# Nanobody substitutions against a RapZ C-terminal domain

A glutamate in a loop just beyond an acidic helix end marks this site on the target, a RapZ C-terminal domain-containing protein from Actinomycetes. All structures and binding outcomes here are in silico predictions, not measurements.

Target sequence: MTTHSSRRQRTPLVRLISFGFLHSAPPAEAHAVFDLREHFHDPHLAPDLRALTSSNPRVREHVLATPGIGALVDAITATALAMASGPARADVVIAIGCAGGRHRAPTVAREVAERLEEVEGVDVQLDPRHITRPVVER

Starting nanobody: QVQLVESGGGLVQPGGSLRLSCVASGFTSSIRAINWFRQAPGKEREFVAGVYKGGGFTYYADSVKGRFTVSRDDAKNTVYLQMNSLKPEDTGVYYCKRGSPRRPDDLWGQGTQVTVSS

Computed backbone of the complex, before any changes:
Amino acid sequence: MTTHSSRRQRTPLVRLISFGFLHSAPPAEAHAVFDLREHFHDPHLAPDLRALTSSNPRVREHVLATPGIGALVDAITATALAMASGPARADVVIAIGCAGGRHRAPTVAREVAERLEEVEGVDVQLDPRHITRPVVER
Amino acid sequence: QVQLVESGGGLVQPGGSLRLSCVASGFTSSIRAINWFRQAPGKEREFVAGVYKGGGFTYYADSVKGRFTVSRDDAKNTVYLQMNSLKPEDTGVYYCKRGSPRRPDDLWGQGTQVTVSS
Repeated sequence: MTTHSSRRQRTPLVRLISFGFLHSAPPAEAHAVFDLREHFHDPHLAPDLRALTSSNPRVREHVLATPGIGALVDAITATALAMASGPARADVVIAIGCAGGRHRAPTVAREVAERLEEVEGVDVQLDPRHITRPVVER
Repeated sequence: QVQLVESGGGLVQPGGSLRLSCVASGFTSSIRAINWFRQAPGKEREFVAGVYKGGGFTYYADSVKGRFTVSRDDAKNTVYLQMNSLKPEDTGVYYCKRGSPRRPDDLWGQGTQVTVSS
């Protein structure tokens, strides 16, 4: 159990939505959308990893080893905190998308959520929308 | 293991000031967030203030806004809580906490007593 039984008067909620562009447009409610398709594509992804999702540690390790992903996670975290810190103390919706929504986007969203959970001044909700969808044929 | 040690507490009159320090030591990955909590006798711990690495993002409980300032010196692995305009309601044991979601047990300091009394 954590150390306090009640929340402050208003604690902003950060919703992190991961999605696949092959399955939907970005959520209309998103205040920021991070499109991972062009810059973080790995054309050499092993076939056994393609069948897995970001729930598997091997997938997460692969995604996190991609050059630039760590810096992106830090930047998204900073964006969420900046928006949450505004005078309105309003909730924040951040969408993170890749092609299928199974590997890169949900891994990045998970990492951002872990960082935000360390911050007592915000609440965090992770919504990995398309993580279980079938792999789209080429 | 990572250790958090608070210092700087004491007895002060209402309206006075204190500066608390939280020194982090250890050999694991860098600490991204440090949060201050306090606990008055017979009450649960409550959030006071926190700071994210780099020092650019700080956040405060409504009860202390404008009176307390949190800051950090990453080179010294130290977080500070400057407490001004202290009130008797601020009395309690002040703890710093690493906000690591991956820990099965919380990482807390041992606490430092702050007493605001005439």

Numbering is sequential along each chain, not by an antibody scheme. The nanobody initially meets that glutamate, target Glu120, along with helical Glu118 and a neighboring surface around Leu81. Each step alters the incumbent, the best design so far.

## Step 1: A33L

The A33L variant is predicted to be a far looser binder than the incumbent. Binder Ala33, in CDR1, rests against target Glu118, whereas the leucine variant has no reliable docked arrangement. Leucine may be too large for this space.

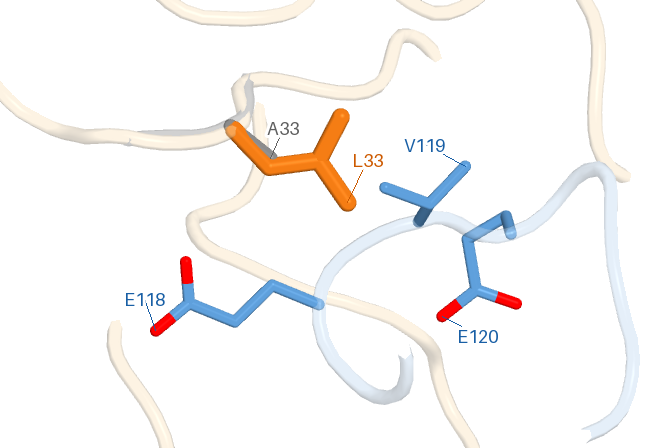
A33L laid onto the earlier pose beside target Glu118, Val119 and Glu120, with the old side chain gray, the new one orange and target residues blue. Here and below, any dashes link polar atoms that lie close in one sampled model; the description keeps to bonds found in a majority of the models.

## Step 2: F57N

Predicted binding deteriorates sharply after F57N. Binder Phe57, in CDR2, lies against target Leu81 and Ser85, and with asparagine the complex cannot be placed with confidence. A small polar amide is probably a poor cover for the exposed leucine.

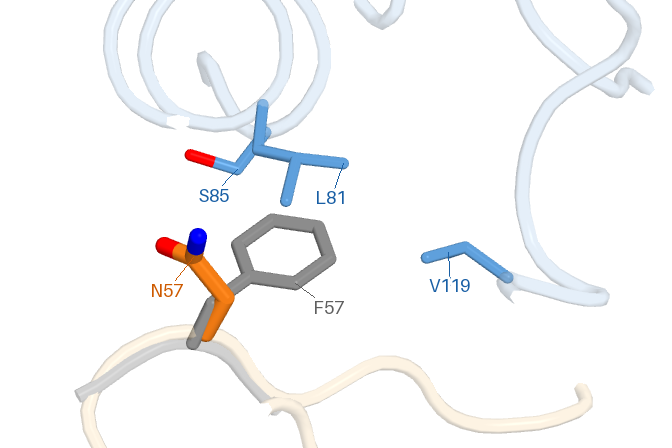
F57N laid onto the earlier pose, with target Leu81, Ser85 and Val119.

## Step 3: G99H

G99H performs on par with the incumbent in the prediction and is not kept. Binder Gly99, in CDR3, grazes target Glu118, and histidine only brushes Glu117 and Glu118. The pose shifts, giving salt bridges from binder Lys97 to target Glu120 and from binder Arg102 to target Glu111 and Glu114, without net benefit.

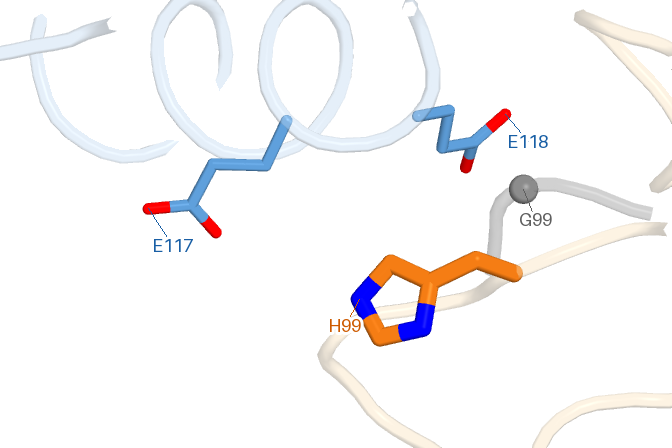
G99H with target Glu117 and Glu118.

## Step 4: Y52F

Y52F is a probable impairment, and a large one. Binder Tyr52, in CDR2, contacts target Thr77, Leu81 and Val119, but the phenylalanine variant finds no dependable pose. Only the hydroxyl is removed, which suggests that it matters, although the starting contacts show no hydrogen bond to explain why.

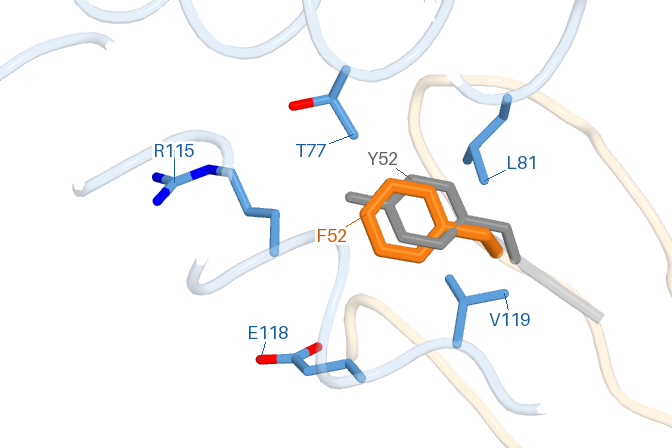
Y52F with target Thr77, Leu81, Arg115, Glu118 and Val119.

## Step 5: D106M

One would expect D106M to bind more tightly, and it becomes the incumbent. Neither aspartate nor methionine at this CDR3 position holds a steady target contact. The pose shifts, so that binder Lys97 forms a salt bridge with target Glu120 while binder Tyr59 leaves target Gly121. Any effect seems indirect, and the contacts do not establish its cause.

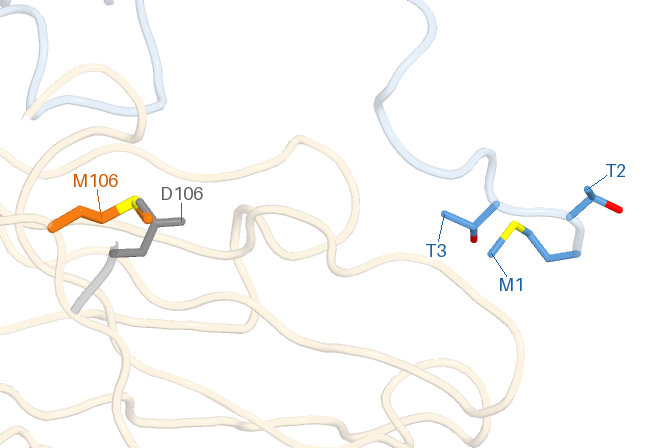
D106M with target Met1, Thr2 and Thr3.

## Step 6: N35D

N35D renders the modelled binder much less sticky. Binder Asn35, in CDR1, hydrogen-bonds to the backbone of target Glu118 and sits against Glu120; the aspartate variant yields no trustworthy complex. Aspartate lacks the amide donor and would bring negative charge close to two glutamates, and either change could account for the loss.

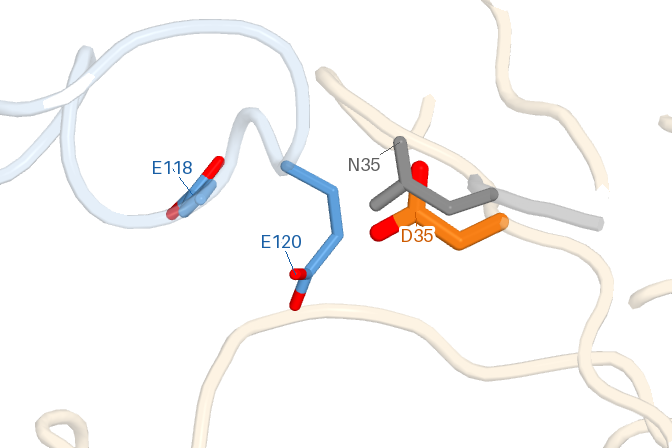
N35D with target Glu118 and Glu120.

## Step 7: K53L

K53L gives a tighter predicted binder and is carried forward. Binder Lys53, in CDR2, forms a salt bridge with target Asp74, while leucine has no lasting contact. Neighboring Tyr52, however, gains a hydrogen bond to Asp74 and contact with target Arg115, as binder Ser100 loses contact with target Glu117. Removing the lysine may free Asp74 for the tyrosine hydroxyl.

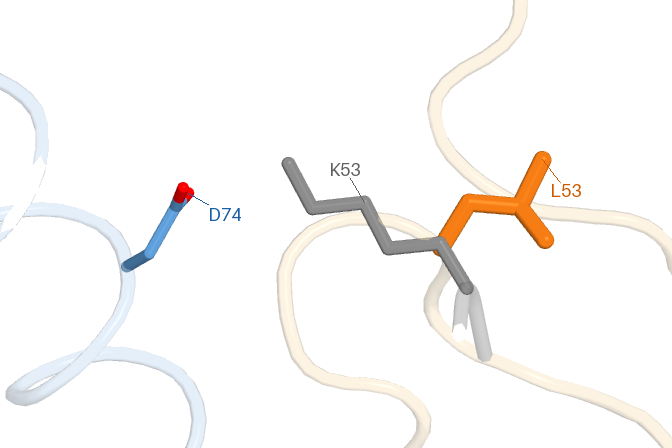
K53L with target Asp74.

## Step 8: P101S

Computed binding improves after P101S, which joins the incumbent. Binder Pro101, in CDR3, makes no stable contact, whereas serine hydrogen-bonds to target Glu120 through both backbone and side chain. Adjacent Ser100 gains hydrogen bonds to the backbones of target Glu117 and Glu118 and settles against Glu120. Proline has no backbone NH, so replacing it plausibly supplies a donor and lets the loop fit more closely.

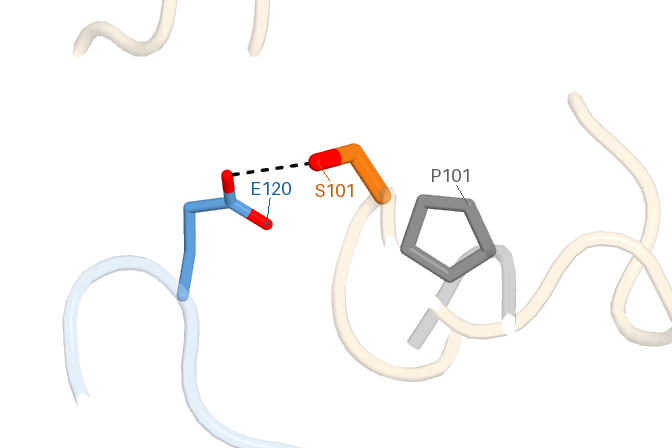
P101S with target Glu120.

## Step 9: A33V

A33V is predicted to perform on par with the incumbent, so alanine stays. Valine keeps the contact with target Glu118 and adds Val119. Binder Arg32 gains a salt bridge with Glu118, but binder Tyr52 loses Val119. The position appears to accept a little more bulk, though leucine fared badly in the starting design.

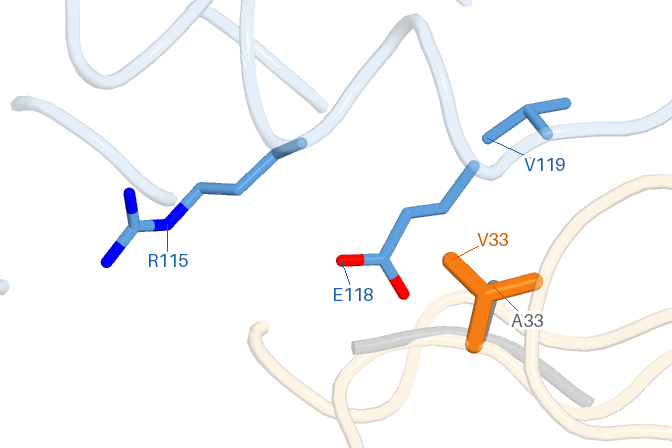
A33V with target Arg115, Glu118 and Val119.

## Step 10: R103K

R103K is a probable wash and is not adopted. Binder Arg103, in CDR3, only skims target Glu117 and Glu118, while lysine lies against both and forms a salt bridge with Glu118. The pairing may be too exposed to water to add much.

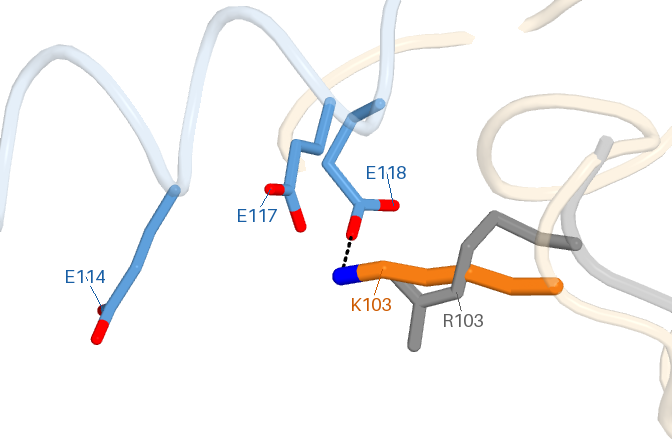
R103K with target Glu114, Glu117 and Glu118.

## Step 11: M106D

One would expect the M106D reversion to bind about as tightly as the incumbent, and methionine remains. Binder Met106 by now rests on target Glu118, a contact that aspartate does not maintain. The earlier advantage of methionine therefore seems to depend on the surrounding design.

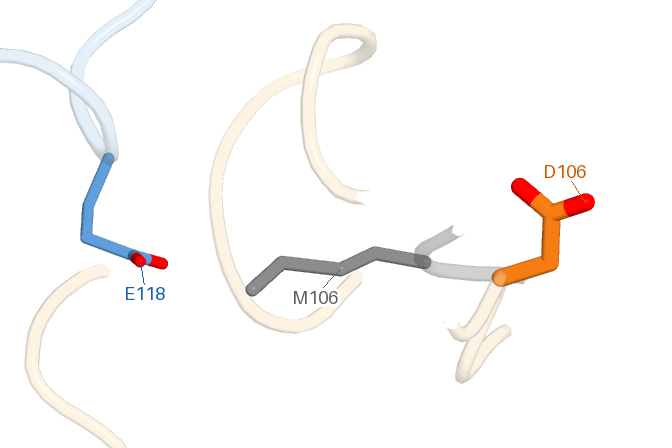
M106D with target Glu118.

## Step 12: S101L

S101L leaves the modelled binder no more or less sticky, and serine is retained. Leucine trades the side-chain hydrogen bond to target Glu120 for packing but preserves the backbone bond. This suggests that the gain over proline comes mainly from the backbone.

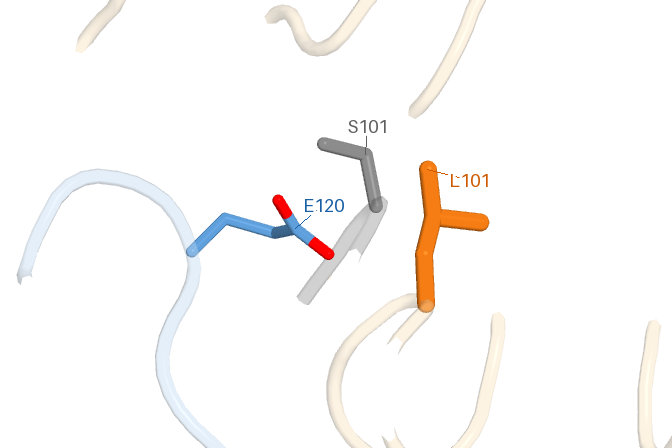
S101L with target Glu120.

## Step 13: Y52M

The Y52M variant is a looser predicted binder and is dropped. Binder Tyr52 now hydrogen-bonds to target Asp74 and Arg115 and also contacts Thr77, Leu81 and Val119. Methionine keeps only packing against Arg115 and Val119. Together with the phenylalanine result, this implies that a nonpolar side chain alone is insufficient.

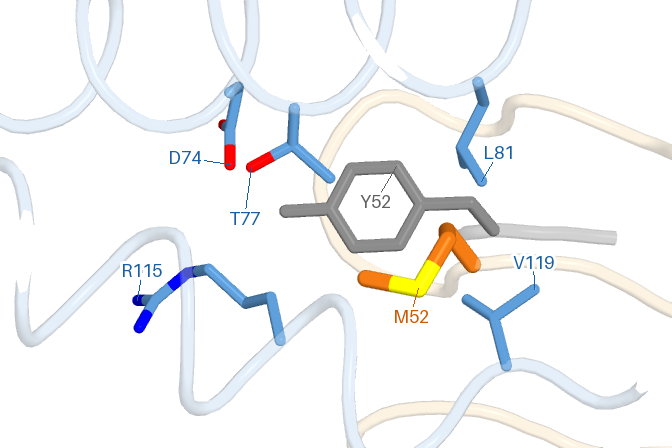
Y52M with target Asp74, Thr77, Leu81, Arg115 and Val119.

## Step 14: R102H

Predicted binding remains comparable after R102H, and arginine stays. Binder Arg102, in CDR3, hydrogen-bonds to the backbone of target Val122, whereas histidine merely brushes Asp123. That bond appears dispensable.

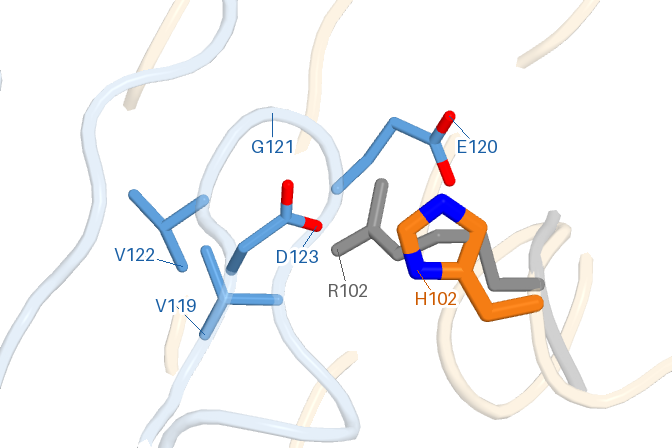
R102H with target Val119, Glu120, Gly121, Val122 and Asp123.

## Step 15: G54P

G54P matches the incumbent in the prediction and is not taken up. Binder Gly54, in CDR2, scarcely reaches target Asp74. Proline makes fuller contact there, but binder Arg32 comes away from target Glu118, and the two changes may offset each other.

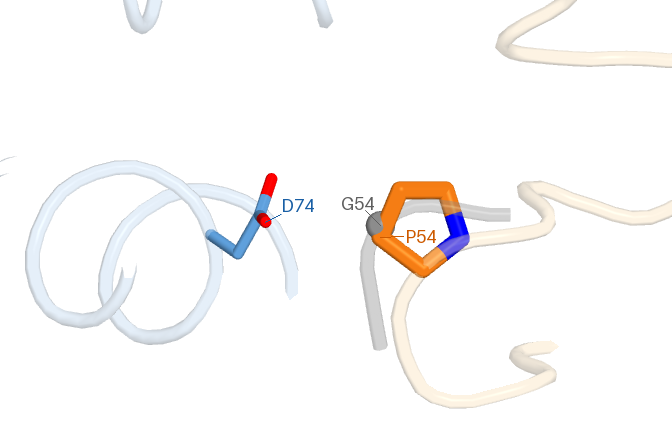
G54P with target Asp74.

## Step 16: M106G

M106G is a probable wash, leaving the incumbent unchanged. Glycine gives up the methionine's contact with target Glu118. Like the aspartate reversion, this suggests that the side chain contributes little in this background.

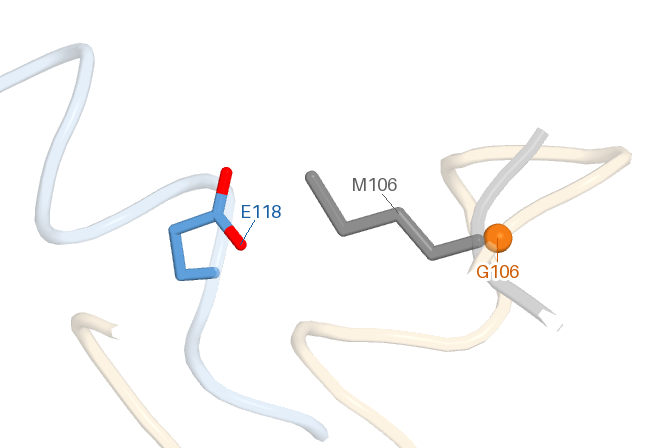
M106G with target Glu118.

## The resulting design

The best design is K53L/P101S/D106M. Its predicted binding is far better than that of the start, with a moderately confident interface.

Final nanobody: QVQLVESGGGLVQPGGSLRLSCVASGFTSSIRAINWFRQAPGKEREFVAGVYLGGGFTYYADSVKGRFTVSRDDAKNTVYLQMNSLKPEDTGVYYCKRGSSRRPDMLWGQGTQVTVSS

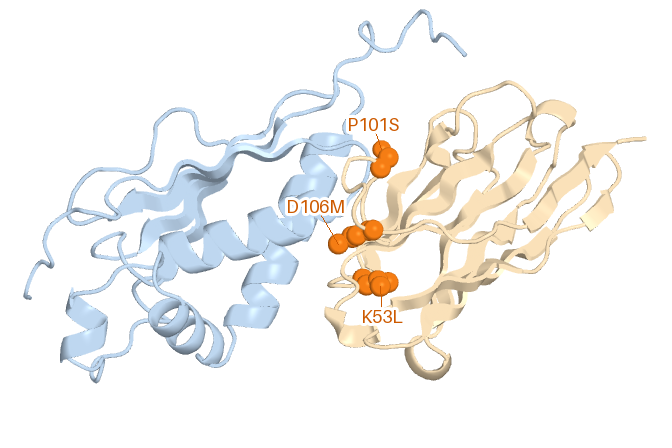
The final complex, with the target pale blue, the binder pale orange and side chains that differ from the start as orange spheres.

## What the target wants

The predictions favor a binder that combines aromatic packing with hydrogen bonds to the acidic helix end and loop. Binder Tyr52 supplies a ring and a hydroxyl between target Asp74, Leu81 and Arg115, and leucine is preferred to lysine beside it at position 53. Binder Phe57 covers target Leu81 and Ala82.

Along target Glu117 to Glu120, the predictions favor a small residue at binder position 33, a neutral amide at 35, and a backbone NH at 101, where serine or leucine serves. Binder Ser100 bonds to the target backbone, and framework Phe37 and Phe47 lie against Glu120, although these three are not varied.

The choices to avoid are leucine at binder position 33, aspartate at 35, phenylalanine or methionine at 52, asparagine at 57 and proline at 101. Binder positions 54, 99, 102, 103 and 106 tolerate the alternatives tried, and an added salt bridge does not by itself ensure better predicted binding.